Notebook: point mutations in a three-helix minibinder against stage V sporulation protein T

The target is stage V sporulation protein T from a Clostridiales bacterium, a regulator of gene expression during spore formation. The chain used here may be one domain of the full protein. Everything below, structures and outcomes alike, is computed; nothing has been measured at the bench.

Target sequence: MDQTINDDSDGDPLEIYTDHDGEVVLKKYSPIGEIATIAKDYTDSLYRTLGHIALISDRDAIVAVSGSSKKDSFEKALSTEADQVLKDRSVILKNISDGDRLIPLVPEDDVNQYTAQIICPIVSDAEVVGGLMLLSKESGVRMTNVDLKVVETACAIIGRQMEQ

The site is mostly helical. One stretch runs from Thr37 to Leu50, a second from Asn145 to Gln161, and Glu163 adds a loop contact. Greasy residues (Ile38, Leu46, Leu50, Val146, Val150, Ile157) sit among charged ones (Asp41, Asp44, Lys149, Arg160), so a binder meets both characters at once.

The binder is a 75-residue minibinder. In the starting model, helix 1 supplies most of the contacts, with Ala17, Phe20, Pro24, Ile28 and Arg31 facing the target. Helix 2 reaches Ala156, Ile157 and Arg160 through Phe48, Ile51, Glu54 and Leu55.

Starting binder sequence: SLSAADADEEEEELAVAIRFAIYPMVAIARRRRRNGDEEGDEELFEKFFEILEELYDDEEAIEAARRELRRILSQ

Each mutant is built on the reference, meaning the best design so far, and is compared with it. The starting binder is the first reference.

1. The first mutant is A21H. Ala21, on helix 1, makes only marginal contact with the target's Thr153. Swapping in A21H will, by prediction, leave the binder a much weaker binder of the target, so the reference stays. His21 actually gains contacts: hydrogen bonds to Tyr42 and to the backbone of Val150, and contact with Val150, Thr153, Ala154 and Ile157. Those contacts do not explain the loss; perhaps the larger side chain is hard to fit where alanine sat.

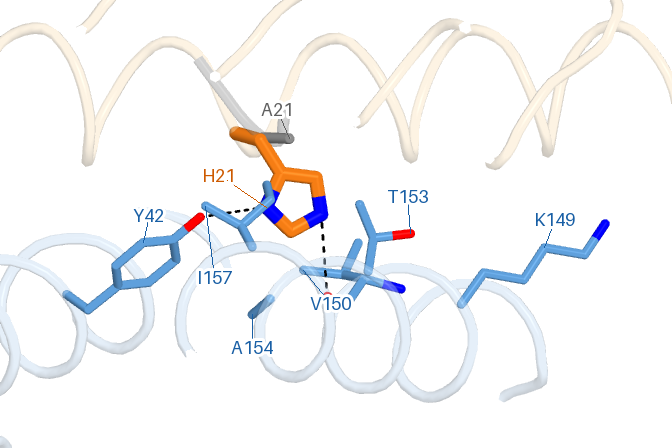
A21H in close-up, old side chain gray and new one orange, with the target's Tyr42, Lys149, Val150, Thr153, Ala154 and Ile157 in blue. Here and below, any dashes link polar atoms that lie close in one sampled model; a bond that most other predictions lack is treated as absent in the text.

2. The next mutant is P24R. Pro24, on helix 1, rests against the target's Tyr42 and Ser45. P24R in the binder: likely a poorer binder than the reference, which is kept. Arg24 touches Asp41 and Tyr42 and hydrogen-bonds to Ser45, but the whole binder settles differently. Val16 gains Val146 and Val150, while Phe20 loses Leu50 and Ile28 loses Asp41. The long side chain probably costs more in displaced neighbors than its new polar contacts return.

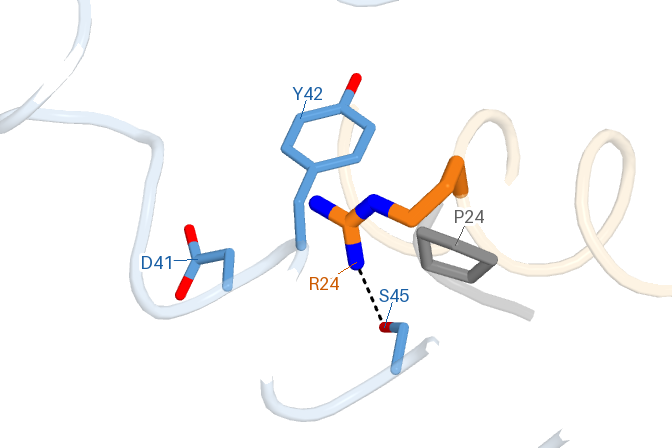
P24R in close-up, with the target's Asp41, Tyr42 and Ser45.

3. Here the mutation is A17K. Ala17, on helix 1, lies against the target's Lys149 and Val150. From what the model says, A17K likely diminishes binding, and by a large margin; the reference is unchanged. The model cannot place Lys17 reliably, so no new contacts can be read. A plausible reason is charge: a second lysine is brought close to the target's Lys149.

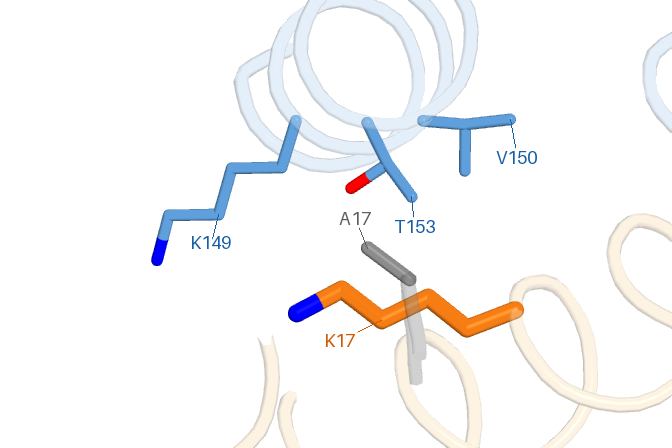
A17K in close-up, with the target's Lys149, Val150 and Thr153.

4. This mutant is L55F, on helix 2, where Leu55 touches the target's Ala156. Swapping in L55F will, the model predicts, leave the binder a weaker binder of the target, and the reference stands. Phe55 touches the same Ala156 and no other listed contact changes, so the contacts do not account for the drop. The bulkier aromatic ring may simply fit less well than leucine.

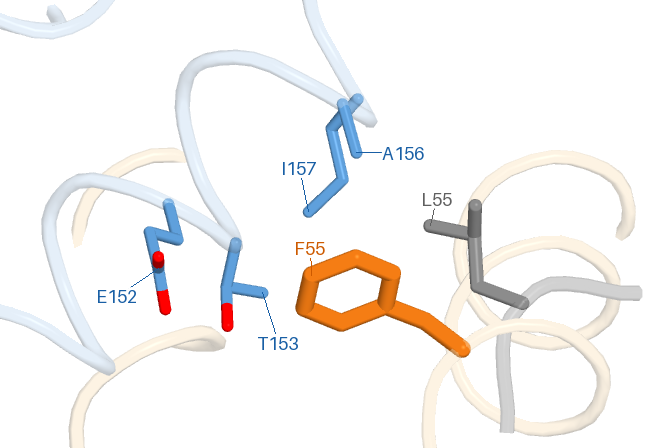
L55F in close-up, with the target's Glu152, Thr153, Ala156 and Ile157.

5. Position 24 returns with P24F. In the reference, Pro24 still sits against the target's Tyr42 and Ser45. P24F in the binder: likely a poorer binder than the reference, which does not change. Phe24 keeps both contacts and adds Asp41, yet the binder shifts again; Phe20 gains Leu46 and Ala17 loses Lys149. Arginine and phenylalanine share little but size, so bulk is the likelier problem here.

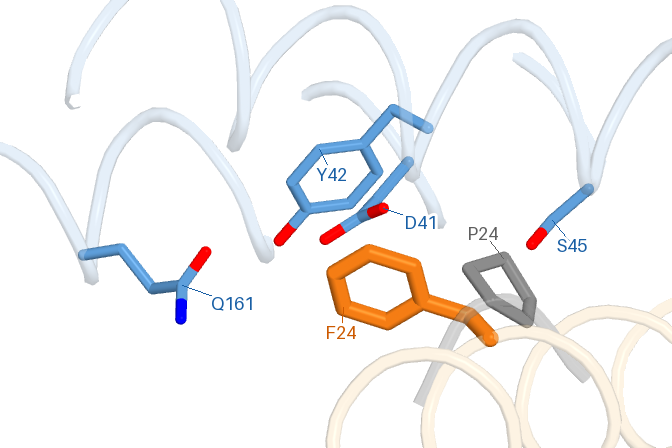
P24F in close-up, with the target's Asp41, Tyr42, Ser45 and Gln161.

6. The mutation is F48H, on helix 2, where Phe48 lies against the target's Ile157. From what the model says, F48H likely enhances binding, and the mutant becomes the new reference. His48 keeps the Ile157 contact. On helix 1, Met25 gains Tyr42 while Ile28 loses it. These changes are too small to explain the gain; a more polar ring may suit this mixed part of the site better.

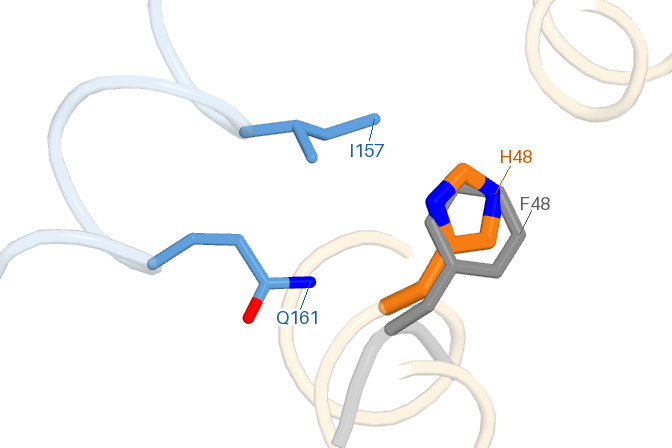
F48H in close-up, with the target's Ile157 and Gln161.

7. On the F48H background, the mutant is E13I. Glu13, on helix 1, touches the target's Val146 and Lys149. Swapping in E13I will, by prediction, leave the binder a stronger binder of the target. The reference now carries F48H and E13I. Ile13 holds the same two residues, and its neighbors rearrange: Glu9 hydrogen-bonds to Asn145, Glu12 reaches Val146 and Val16 reaches Val150. In exchange, Ala17 loses Lys149 and Val150, and Phe20 loses Leu50. A greasy side chain likely suits Val146 better than a charged one.

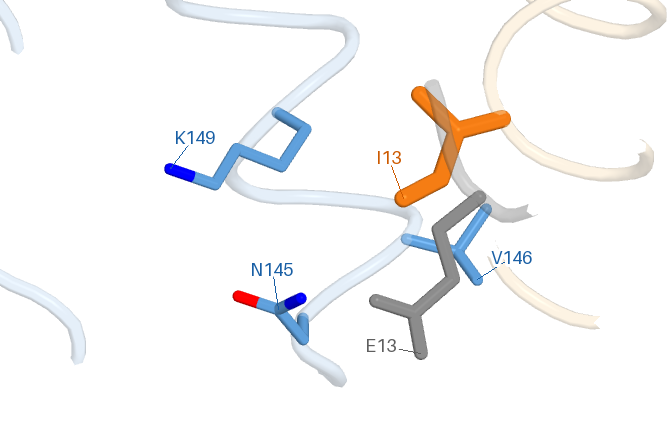
E13I in close-up, with the target's Asn145, Val146 and Lys149.

8. The mutant is L44V, at the start of helix 2. Leu44 meets the target through its backbone, which hydrogen-bonds to Gln161. L44V in the binder: likely on par with the reference, which is retained. Val44 makes the same backbone hydrogen bond. Since the side chain has no listed contact of its own, trimming it probably matters little.

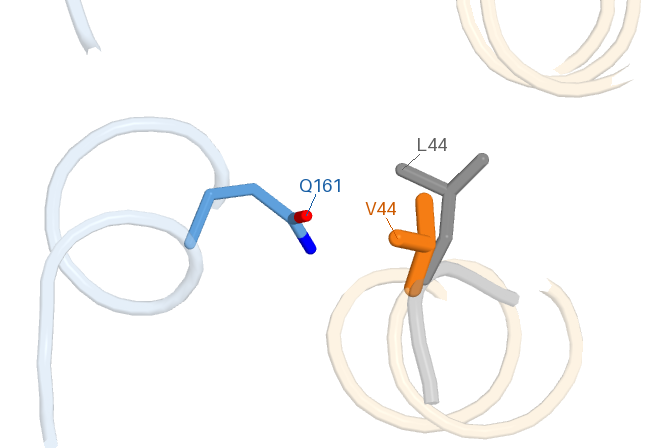
L44V in close-up, with the target's Gln161.

9. The same position takes L44I, again replacing a leucine whose backbone bonds to the target's Gln161. From what the model says, L44I likely has no effect on binding, and the reference holds. The backbone hydrogen bond survives once more. Leucine, valine and isoleucine are all greasy, and the one contact seen here does not depend on which is present.

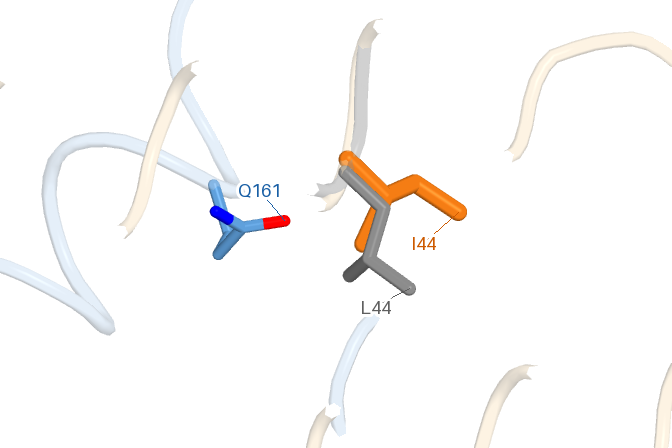
L44I in close-up, with the target's Gln161.

10. Now the mutation is Y23S. Tyr23, on helix 1, lies across the target's Asp44, Ser45 and Arg48. Swapping in Y23S will, the model predicts, leave the binder a much weaker binder of the target; the reference remains. Ser23 retains only a backbone hydrogen bond to Ser45. Further along the helix, Glu9 loses Asn145, Glu12 loses Val146 and Val16 loses Val150. The small serine likely cannot replace the broad contact of the aromatic ring.

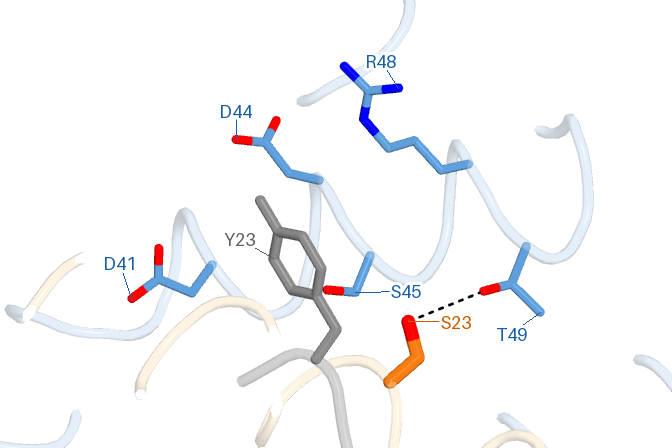
Y23S in close-up, with the target's Asp41, Asp44, Ser45, Arg48 and Thr49.

11. The mutant is I22L, on helix 1, where Ile22 has no lasting contact with the target. I22L in the binder: likely on par with the reference, which stays. Leu22 has no lasting contact either. Two greasy side chains of equal size, both away from the target, would be expected to behave alike.

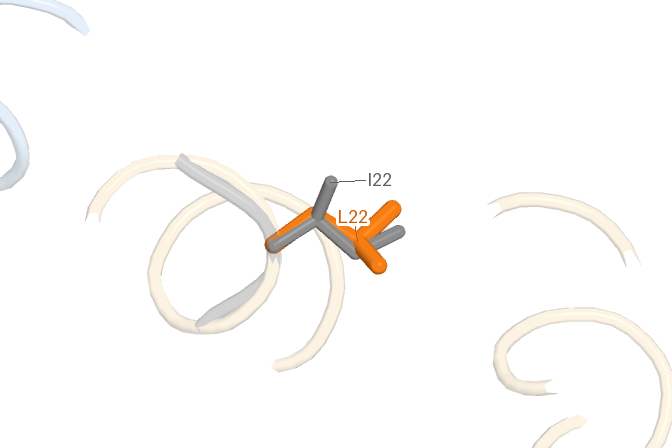
I22L in close-up, with no target residue near enough to be drawn.

12. On helix 2 the mutation is K47Q. Lys47 lies along the target's Arg160 and Gln161 and hydrogen-bonds to the backbone of Glu163. From what the model says, K47Q likely has no effect on binding, and the reference is kept. Gln47 still touches Arg160 and hydrogen-bonds to Gln161, though Leu44 loses its own backbone bond to that residue. Both side chains are polar, and one hydrogen bond appears to stand in for another.

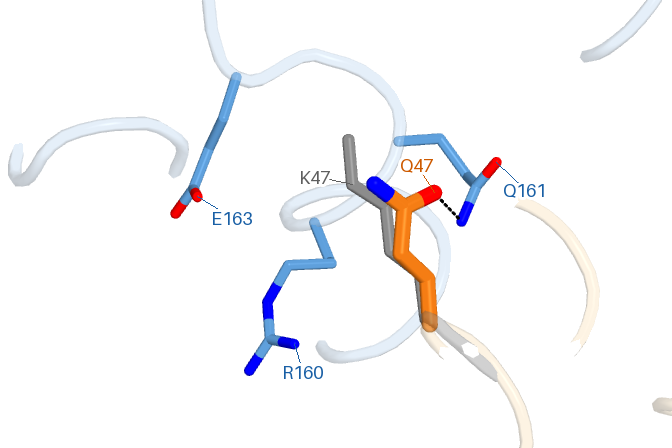
K47Q in close-up, with the target's Arg160, Gln161 and Glu163.

13. Position 48 comes up again with H48Y. In the present reference, His48 hydrogen-bonds to the target's Tyr42 and Gln161 and also rests against Ile157. Swapping in H48Y will, by prediction, leave the binder a much weaker binder of the target, so histidine stays. Tyr48 keeps only Ile157, and the helix 1 contacts to Asn145, Val146 and Val150 from Glu9, Glu12 and Val16 disappear. The lost polar contacts are a likely part of the cause.

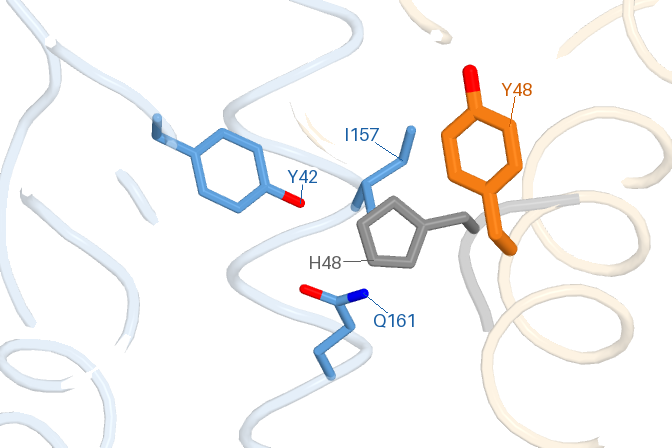
H48Y in close-up, with the target's Tyr42, Ile157 and Gln161.

14. The mutant is P24A. Pro24 now touches the target's Asp41, Tyr42 and Ser45. P24A in the binder: likely on par with the reference, which is not replaced. Ala24 keeps Tyr42 and forms a backbone hydrogen bond to Ser45, while Phe20 gives up its own backbone bond to Ser45 and Lys47 loses Glu163. Gains and losses seem to balance, and alanine, unlike arginine or phenylalanine, adds no bulk.

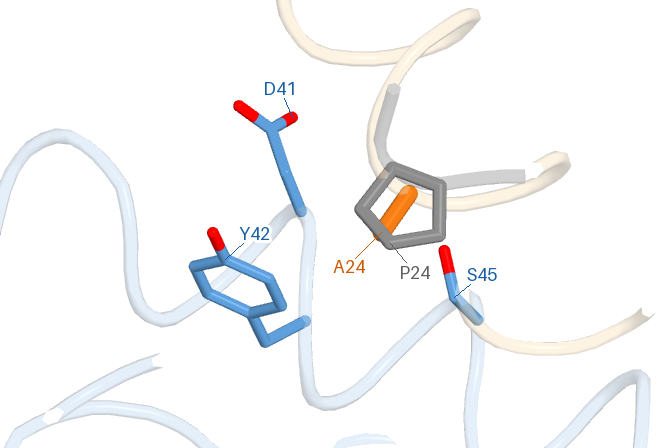
P24A in close-up, with the target's Asp41, Tyr42 and Ser45.

15. On helix 3 the mutation is I72V. Ile72 has no lasting contact with the target. From what the model says, I72V likely has no effect on binding, and the reference continues. Val72 makes no contact either. The change is small, greasy for greasy, and away from the interface.

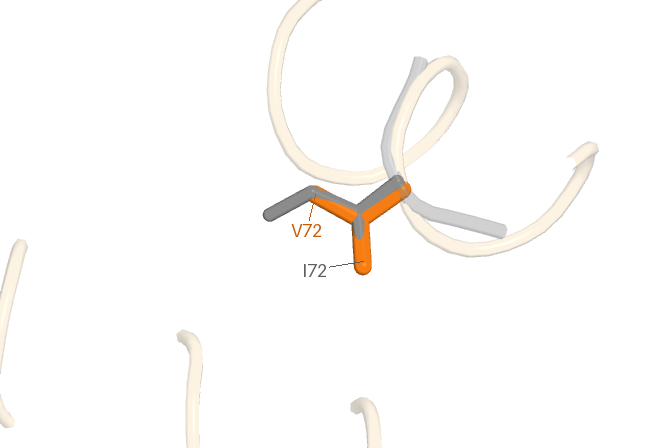
I72V in close-up, with no target residue near enough to be drawn.

16. Near the start of helix 1, the mutant is E9D. Glu9 hydrogen-bonds to the target's Asn145. Swapping in E9D will, the model predicts, leave the binder an equally good binder of the target; the reference stands. Asp9 has the same charge but a shorter side chain, and it holds no steady contact. That hydrogen bond therefore appears to contribute little.

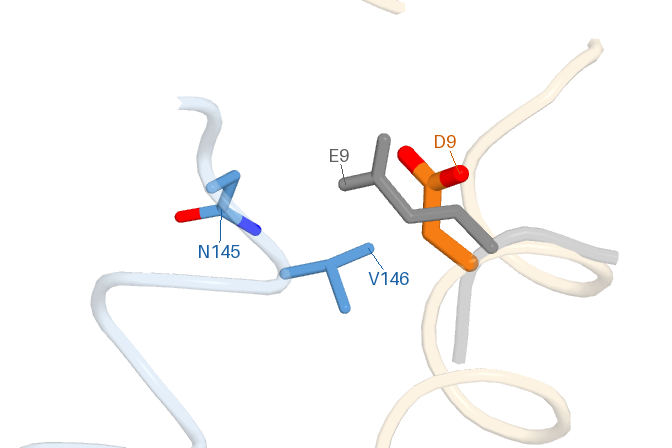
E9D in close-up, with the target's Asn145 and Val146.

17. The mutation is E54Y, on helix 2. Glu54 forms a salt bridge with the target's Arg160 in the starting model, but has no steady contact in the present reference. E54Y in the binder: likely on par with the reference, which is unchanged. Tyr54 finds no steady contact either, so a large change in chemistry meets little at the interface to act on.

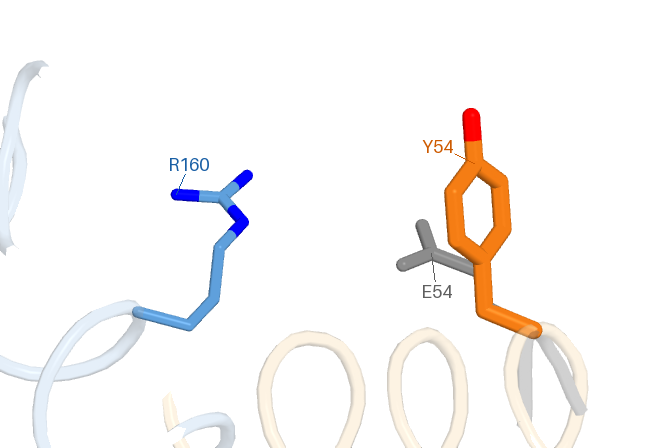
E54Y in close-up, with the target's Arg160.

18. The mutant is R31S, on helix 1. Arg31 forms a salt bridge with the target's Asp41. From what the model says, R31S likely diminishes binding, and strongly; arginine is kept. Ser31 only grazes Thr37, the binder shifts, and Glu9, Glu12 and Val16 lose their contacts with Asn145, Val146 and Val150. Short and uncharged, serine cannot replace the salt bridge, which is the likeliest reason.

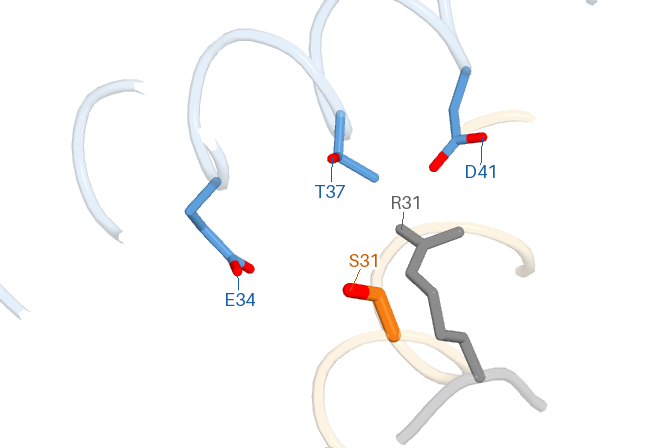
R31S in close-up, with the target's Glu34, Thr37 and Asp41.

19. The mutant is E50D, on helix 2. Glu50 forms a salt bridge with the target's Arg160. Swapping in E50D will, by prediction, leave the binder an equally good binder of the target, and the reference is retained. Asp50 keeps the charge, but its shorter side chain makes only slight contact with Arg160. The salt bridge seems to add little here.

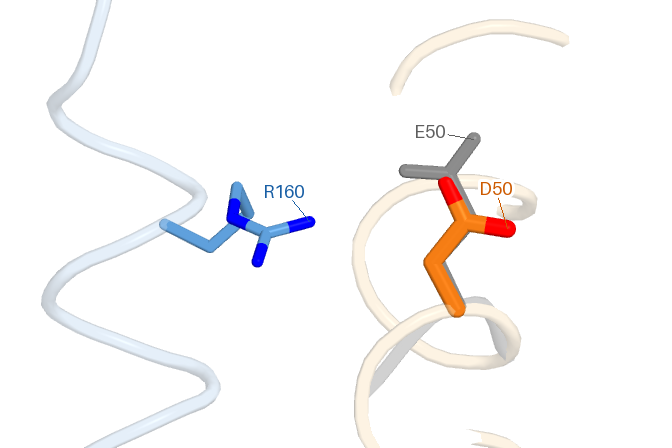
E50D in close-up, with the target's Arg160.

The overall best is the double mutant E13I/F48H, predicted to be a far better binder than the starting design.

Final binder sequence: SLSAADADEEEEILAVAIRFAIYPMVAIARRRRRNGDEEGDEELFEKHFEILEELYDDEEAIEAARRELRRILSQ

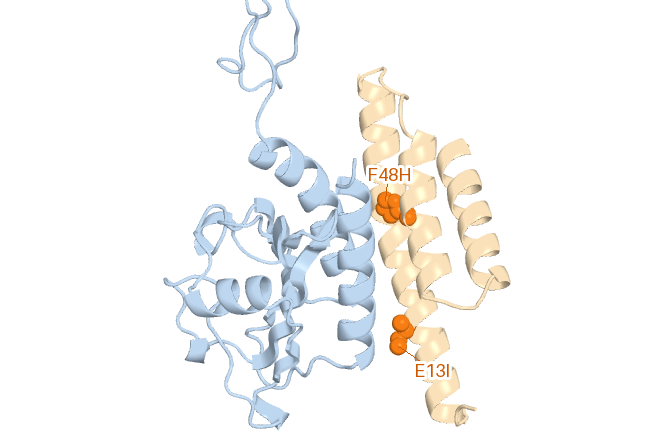
The whole final complex, target pale blue and binder pale orange, with the side chains that differ from the start as orange spheres.

What this target wants, as far as the predictions go, is a helix 1 that meets both stretches of the site. Position 23 favors a broad aromatic side chain against Asp44, Ser45 and Arg48; serine is far worse. Position 31 favors a long, positively charged one for Asp41. Position 13 favors a greasy residue beside Val146 and Lys149. Position 24 favors something compact: proline and alanine come out level, while arginine and phenylalanine do worse. Positions 17 and 21 hold alanine, and the single larger replacement tried at each, lysine and histidine, is much worse.

On helix 2, position 48 favors histidine, which can touch Ile157 while hydrogen-bonding to Tyr42 and Gln161. Phenylalanine and tyrosine both fall short of it, though they were compared on different backgrounds. Leucine is preferred to phenylalanine at position 55. Positions 9, 44, 47, 50 and 54 tolerate the changes tried, even where a hydrogen bond or salt bridge is lost.

The predictions therefore favor keeping the Tyr23 and Arg31 contacts, matching grease to Val146, and avoiding bulk at positions 17, 21 and 24. They also caution against counting contacts: A21H gains several and is still predicted to bind much more weakly.